Biochemist: Which surface does this nanobody cover on its target, a mobile element protein from Hyphomicrobiales?

The target is: MPNEPDSDLGGAAQDETAYLESLIREDFERCHPGETLEDLKRRASFSREDRGLLRDWMAIAVSRAAAERAKRSDFNSAA

The starting nanobody, numbered sequentially, is: EVQLVESGGGLVQPGGSLRLSCAASGFTIRSYFMSWVRQAPGKGLEWIGRIYFSGYTNYNPSLQSLVTISRDNSKNTLYLQMNSLRAEDTATYYCARESDYTIELGYWGQGTTVTVSS

Modelled complex:
Amino acid sequence: MPNEPDSDLGGAAQDETAYLESLIREDFERCHPGETLEDLKRRASFSREDRGLLRDWMAIAVSRAAAERAKRSDFNSAA
Amino acid sequence: EVQLVESGGGLVQPGGSLRLSCAASGFTIRSYFMSWVRQAPGKGLEWIGRIYFSGYTNYNPSLQSLVTISRDNSKNTLYLQMNSLRAEDTATYYCARESDYTIELGYWGQGTTVTVSS
């Protein structure tokens, strides 16, 4: 069945980034007490090691987003 | 099948050093956050540290001067180097693949026992 085909696909890269960050923010802060994801993002602009750490967390976020999409796809197929 | 097998435990003198190994199969360790955790007899679990995809390491502050986590991606093996061991470091040491990036939900090995005898 067709979904609203355009609602999620616009050039809203910043909205997608915010969504991805929301998927990992709590876990990042648990793993790095006293630090926010925004602190890491700031350091990543000038630190190769912190850029690597940020990429690691964003890769987790992408994996979580993909898992959520798979759940929706399975739900829709069952209907 | 996911498996984690720790080895290298044993009896060590106070002040000594020991390197533990964790051989992983069924997955690629570079693709997961990996942790070391220990449990002393009659006590709760104590997190030691974690290695991230990029090789970044983060440690329990109380242990960070005594331990180093590393890995060999070509051997799919995680390592824990421990130095200046004390009697209170006597414990069973586990490696874990983090699941949902919480230590409590990960896959765990069987553990390897370290006894620091004075």

Structural biologist: A mostly helical patch of charged and hydrophobic residues. All structures and binding effects here are computed, not measured, and may be mistaken.

Biochemist: Estimate whether S to K at position 54, in CDR2, improves, impairs or maintains binding.

Structural biologist: S54 has no assignable contacts, since the starting binder isn't reliably docked. Predicted binding worsens, though neither placement is certain enough to explain why. The start remains the current lead.

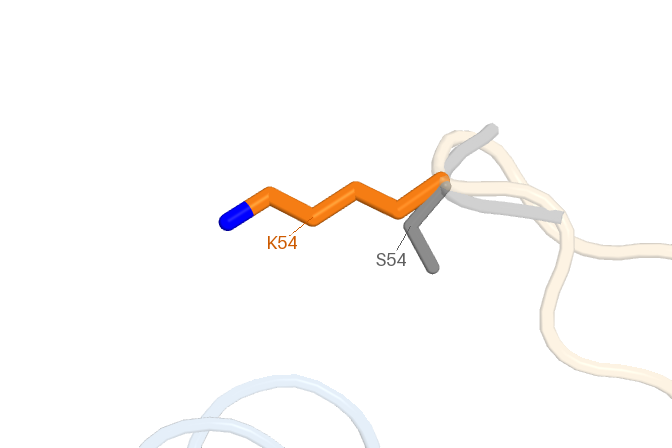
S to K at position 54, old binder overlaid on the new pose, with old side chain gray, new orange, and target residues (blue elsewhere) too distant to draw. Each close-up shows one of several predicted models, with close polar atoms joined by dashes; the text goes by what most predictions agree on, which may be fewer bonds.

Biochemist: Does G to D at position 106, in CDR3, make it stickier?

Structural biologist: G106 likewise has no assignable partners. Yes, far stickier by prediction, and this becomes the current lead. The binder now docks convincingly, yet D106 makes no consistent target contact; perhaps it shapes the loop.

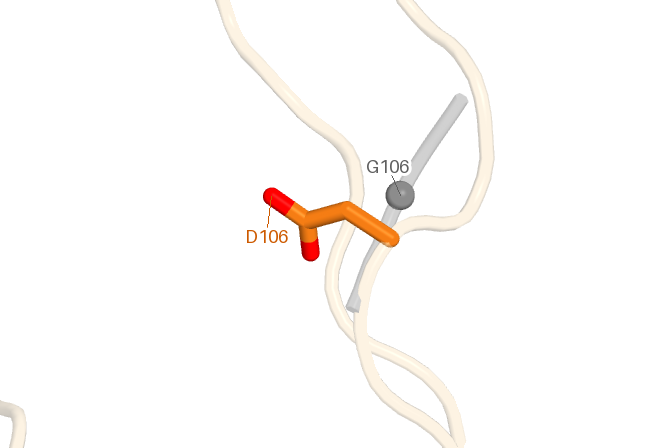
G to D at position 106, with no target residue nearby.

Biochemist: Would F to T at position 33, Y to W at 52 and T to R at 102 help or hurt?

Structural biologist: F33, in CDR1, rests against target D56, W57 and I60. Y52 hydrogen-bonds to target H32, and T102 has a backbone hydrogen bond with target R30. They are predicted to hurt badly. Docking becomes unreliable, and this round can't apportion blame.

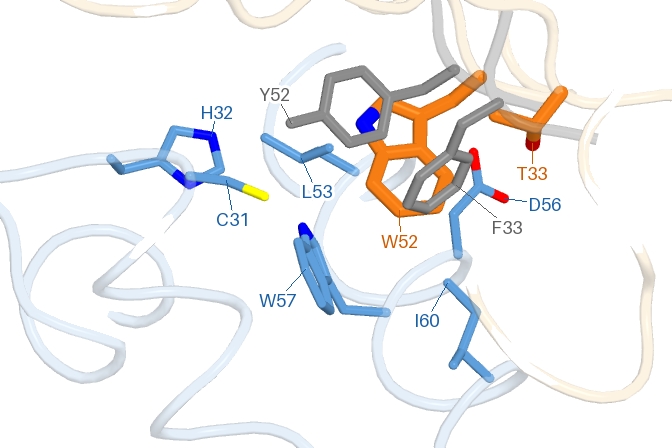
Y to W at position 52 and F to T at 33, beside target H32, W57 and I60.

Biochemist: What's your estimate for S to K at position 54 on the current lead?

Structural biologist: Here S54 touches target G52 and hydrogen-bonds to target D56 through backbone and side chain. Expected binding falls sharply, with no dependable pose. Lysine may be too long, despite its complementary charge.

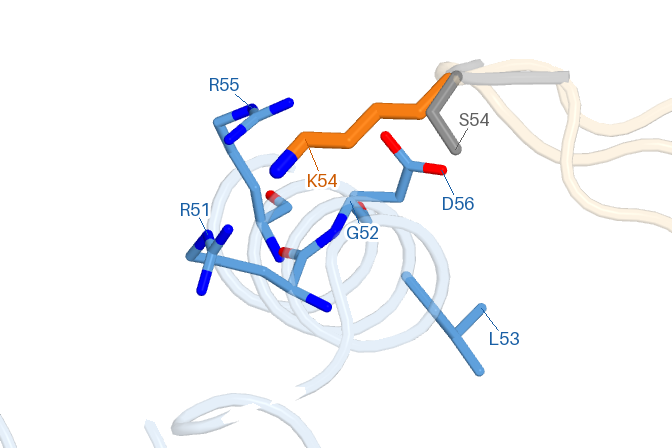
S to K at position 54, overlaid on the earlier pose beside target G52 and D56.

Biochemist: Does I to Q at position 103, in CDR3, make it stickier?

Structural biologist: I103 lies against target D27 and W57, with a backbone hydrogen bond to R30. No, far less sticky in the model. Placement becomes uncertain, perhaps because a polar amide suits the tryptophan surface poorly.

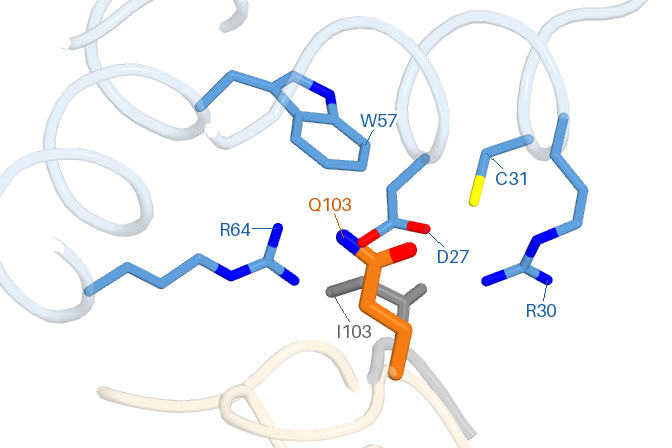
I to Q at position 103, overlaid on the earlier pose beside target D27, R30 and W57.

Biochemist: Would R to L at position 50 and N to S at 58 help or hurt?

Structural biologist: In CDR2, R50 touches target C31, while N58 hydrogen-bonds to that cysteine's backbone and touches target H32. The pair is expected to hurt greatly. No clear pose remains, possibly because this edge needs longer polar side chains.

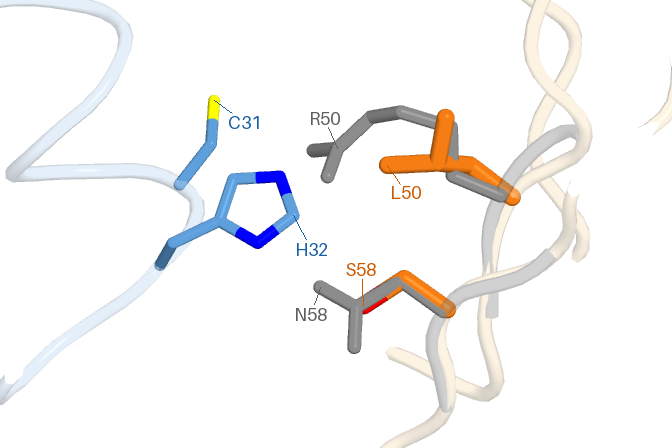
R to L at position 50 and N to S at 58, overlaid on the earlier pose beside target C31 and H32.

Biochemist: Estimate the effect of Y to W at position 52 alone.

Structural biologist: Besides bonding to target H32, Y52 nestles against L53, D56 and W57. Predicted binding is severely impaired and docking is unreliable. Tryptophan is bulkier and lacks the hydroxyl, which could suffice to explain the earlier triple substitution.

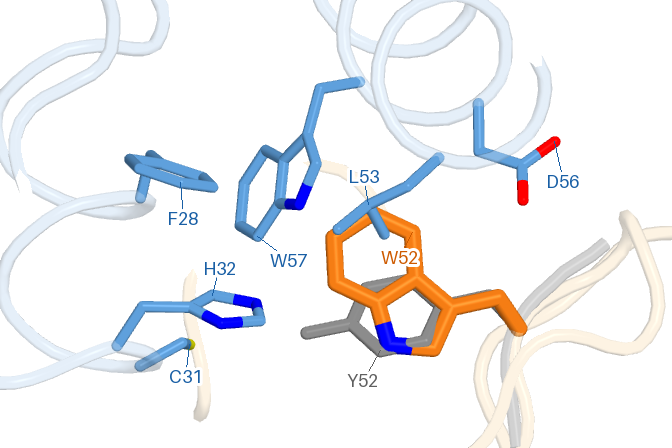
Y to W at position 52, overlaid on the earlier pose beside target H32, L53 and W57.

Biochemist: Does S to N at position 54 make it stickier?

Structural biologist: S54, again, sits against target G52 and bonds to D56. No, it is modelled as far less sticky, without a settled pose. Like lysine, asparagine probably outgrows the space.

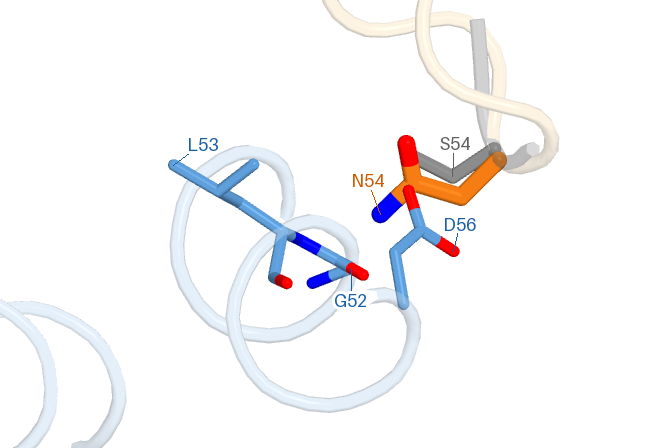
S to N at position 54, overlaid on the earlier pose beside target G52, L53 and D56.

Biochemist: Would Y to L at position 101 and I to M at 103 help or hurt?

Structural biologist: Y101 has a backbone hydrogen bond with target R64; I103 meets target D27, R30 and W57. They are predicted to help, and both join the current lead. L101 keeps its bond and adds packing against R64. M103 loses the R30 bond but also reaches target I60. Better packing at either position may be responsible.

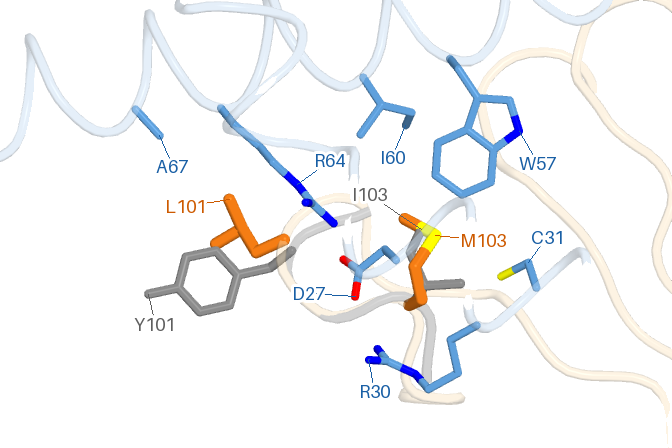
Y to L at position 101 and I to M at 103, beside target W57, I60 and R64.

Biochemist: What's your estimate for F to M at position 53, in CDR2?

Structural biologist: F53 touches target D56, A59 and I60, with a backbone hydrogen bond to D56. Predicted binding is about maintained, so the current lead stands. Only the A59 contact goes, suggesting the ring is dispensable.

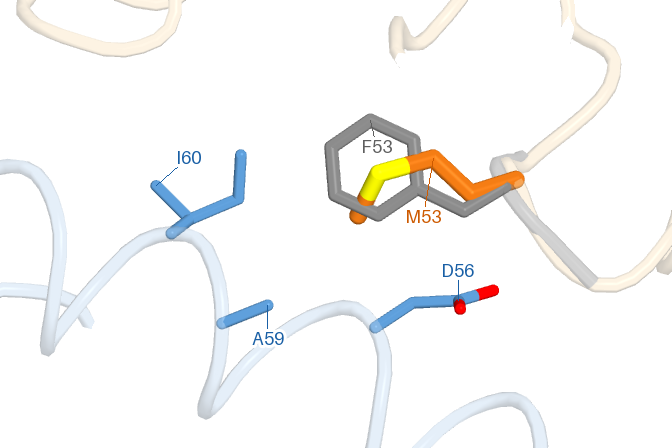
F to M at position 53, beside target D56, A59 and I60.

Biochemist: Do E to L at position 98, D to F at 100 and L to P at 105 make it stickier?

Structural biologist: Of these CDR3 residues, only D100 consistently meets the target, touching I60 and making a backbone hydrogen bond with R64. Yes, stickier by prediction, and all three carry forward. F100 keeps those contacts and adds packing against target S63 and R64. Binder R50 gains a hydrogen bond to target C31's backbone, while L101 loses its R64 packing. The ring plausibly covers the helix better, but its contribution isn't isolated.

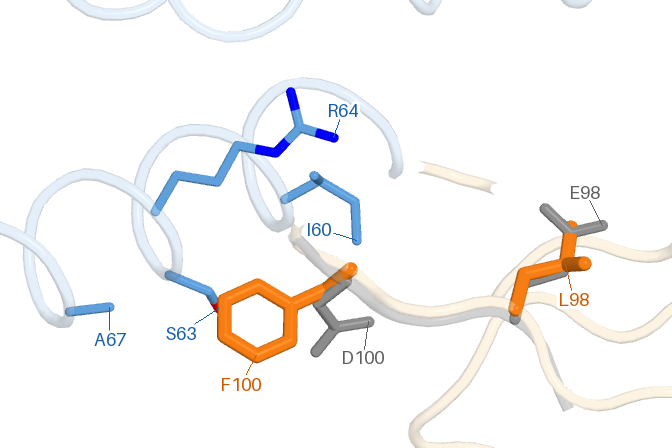
D to F at position 100 and E to L at 98, with target I60, S63 and R64.

Biochemist: Would F to T at position 33 and F to I at 100 help or hurt?

Structural biologist: F33 covers target D56, W57 and I60; F100 covers I60, S63 and R64. They hurt predicted binding greatly, leaving no credible pose. Losing both rings may expose too much hydrophobic surface.

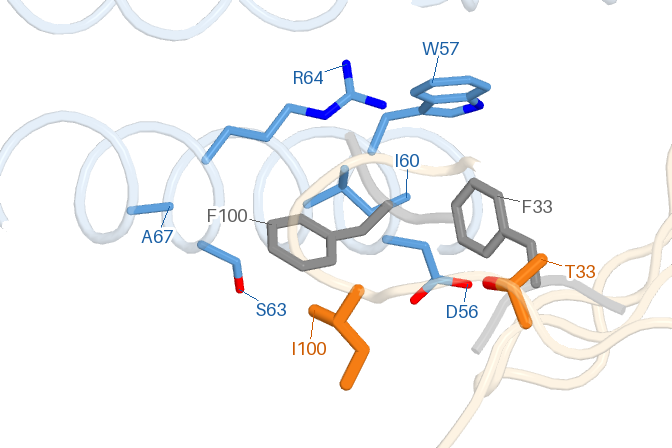
F to T at position 33 and F to I at 100, beside target W57, I60 and R64.

Biochemist: Estimate the effect of F to W at position 33, Y to M at 56 and T to S at 102.

Structural biologist: F33 has those same partners, Y56 in CDR2 touches target E49 and L53, and T102 bonds to target R30. Expected binding is strongly impaired. W33 and M56 retain their partners, but S102 loses the bond and only grazes target D27 and R64, while M103 leaves target I60. CDR3 may shift, though the cause is unresolved.

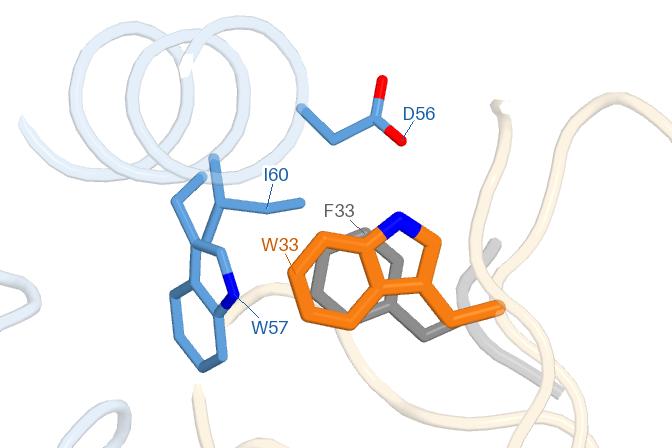
F to W at position 33, beside target D56, W57 and I60.

Biochemist: Do F to V at position 33 and F to M at 53 make it stickier?

Structural biologist: Both rings touch target D56 and I60. Yes, stickier in the model, and both substitutions are kept. V33 merely brushes I60; M53 touches both, without the backbone bond. Binder Y52 gains a hydrogen bond to target W57, L101 regains its R64 packing, and N58 loses its C31 bond. Since M53 alone is neutral in an earlier round, valine may be letting its neighbours settle.

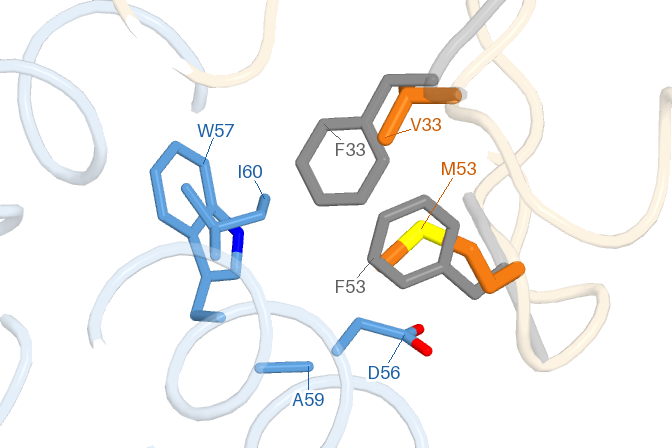
F to V at position 33 and F to M at 53, with target D56, W57 and I60.

Biochemist: Would N to L at position 58, M to R at 103 and E to Y at 104 help or hurt?

Structural biologist: N58 touches target H32, M103 lies against target D27, C31, W57 and I60, and E104 skims target R30. They are predicted to hurt badly, and docking turns uncertain. Burying a charge at 103 is one possible cause.

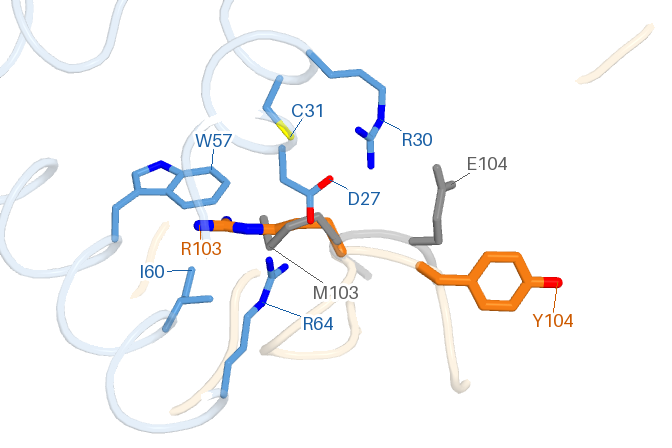
M to R at position 103 and E to Y at 104, overlaid on the earlier pose beside target D27, R30 and W57.

Biochemist: What's your estimate for L to Y at position 101 and M to E at 103?

Structural biologist: L101 touches and bonds to target R64, while M103 covers the patch around target W57. Predicted binding drops steeply, with no trustworthy pose. Neither substitution is isolated, but the result again suggests that 103 prefers a nonpolar residue.

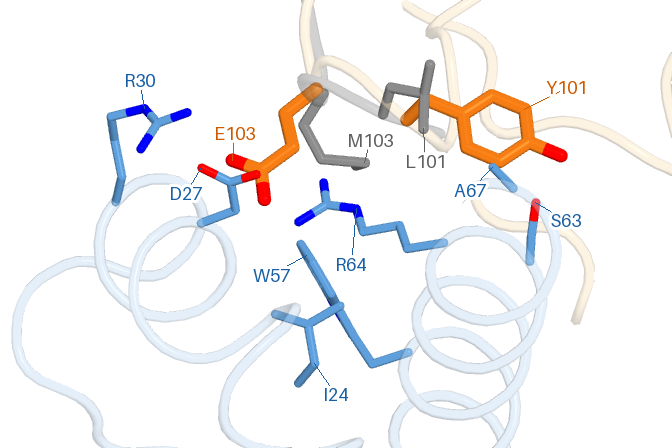
L to Y at position 101 and M to E at 103, overlaid on the earlier pose beside target D27, W57 and R64.

Biochemist: Which design is best overall?

Structural biologist: The one carrying V33, M53, L98, F100, L101, M103, P105 and D106, with a confidently modelled interface and far better predicted binding than the start.

Its sequence is: EVQLVESGGGLVQPGGSLRLSCAASGFTIRSYVMSWVRQAPGKGLEWIGRIYMSGYTNYNPSLQSLVTISRDNSKNTLYLQMNSLRAEDTATYYCARLSFLTMEPDYWGQGTTVTVSS

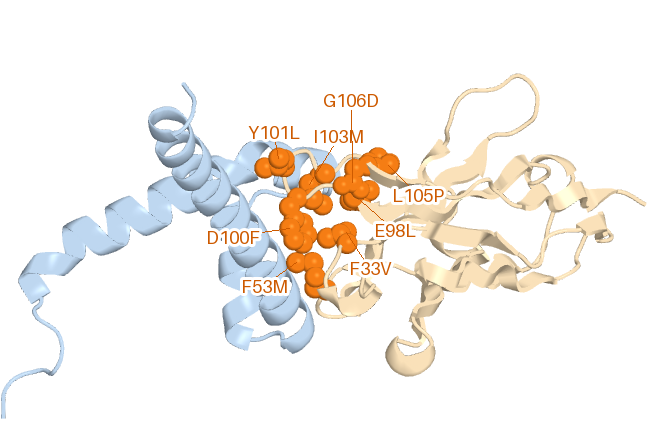
The final complex, target pale blue and binder pale orange, with substituted side chains as orange spheres.

Biochemist: What does this target want from a binder?

Structural biologist: The predictions favor hydrophobic cover over target L53, W57 and I60, bordered by hydrogen bonds. In CDR2, that means tyrosine at 52 bonding to target H32 and W57, small serine at 54 bonding to D56, methionine or phenylalanine at 53, and Y56 against target L53. Polar R50 and N58 meet target C31 and H32.

In CDR3, they favor nonpolar F100, L101 and M103, backbone hydrogen bonds linking 100 and 101 to target R64 and 102 to R30, and aspartate at 106, apparently acting indirectly. They disfavor enlarging 52 or 54, and placing polar or charged side chains at 103.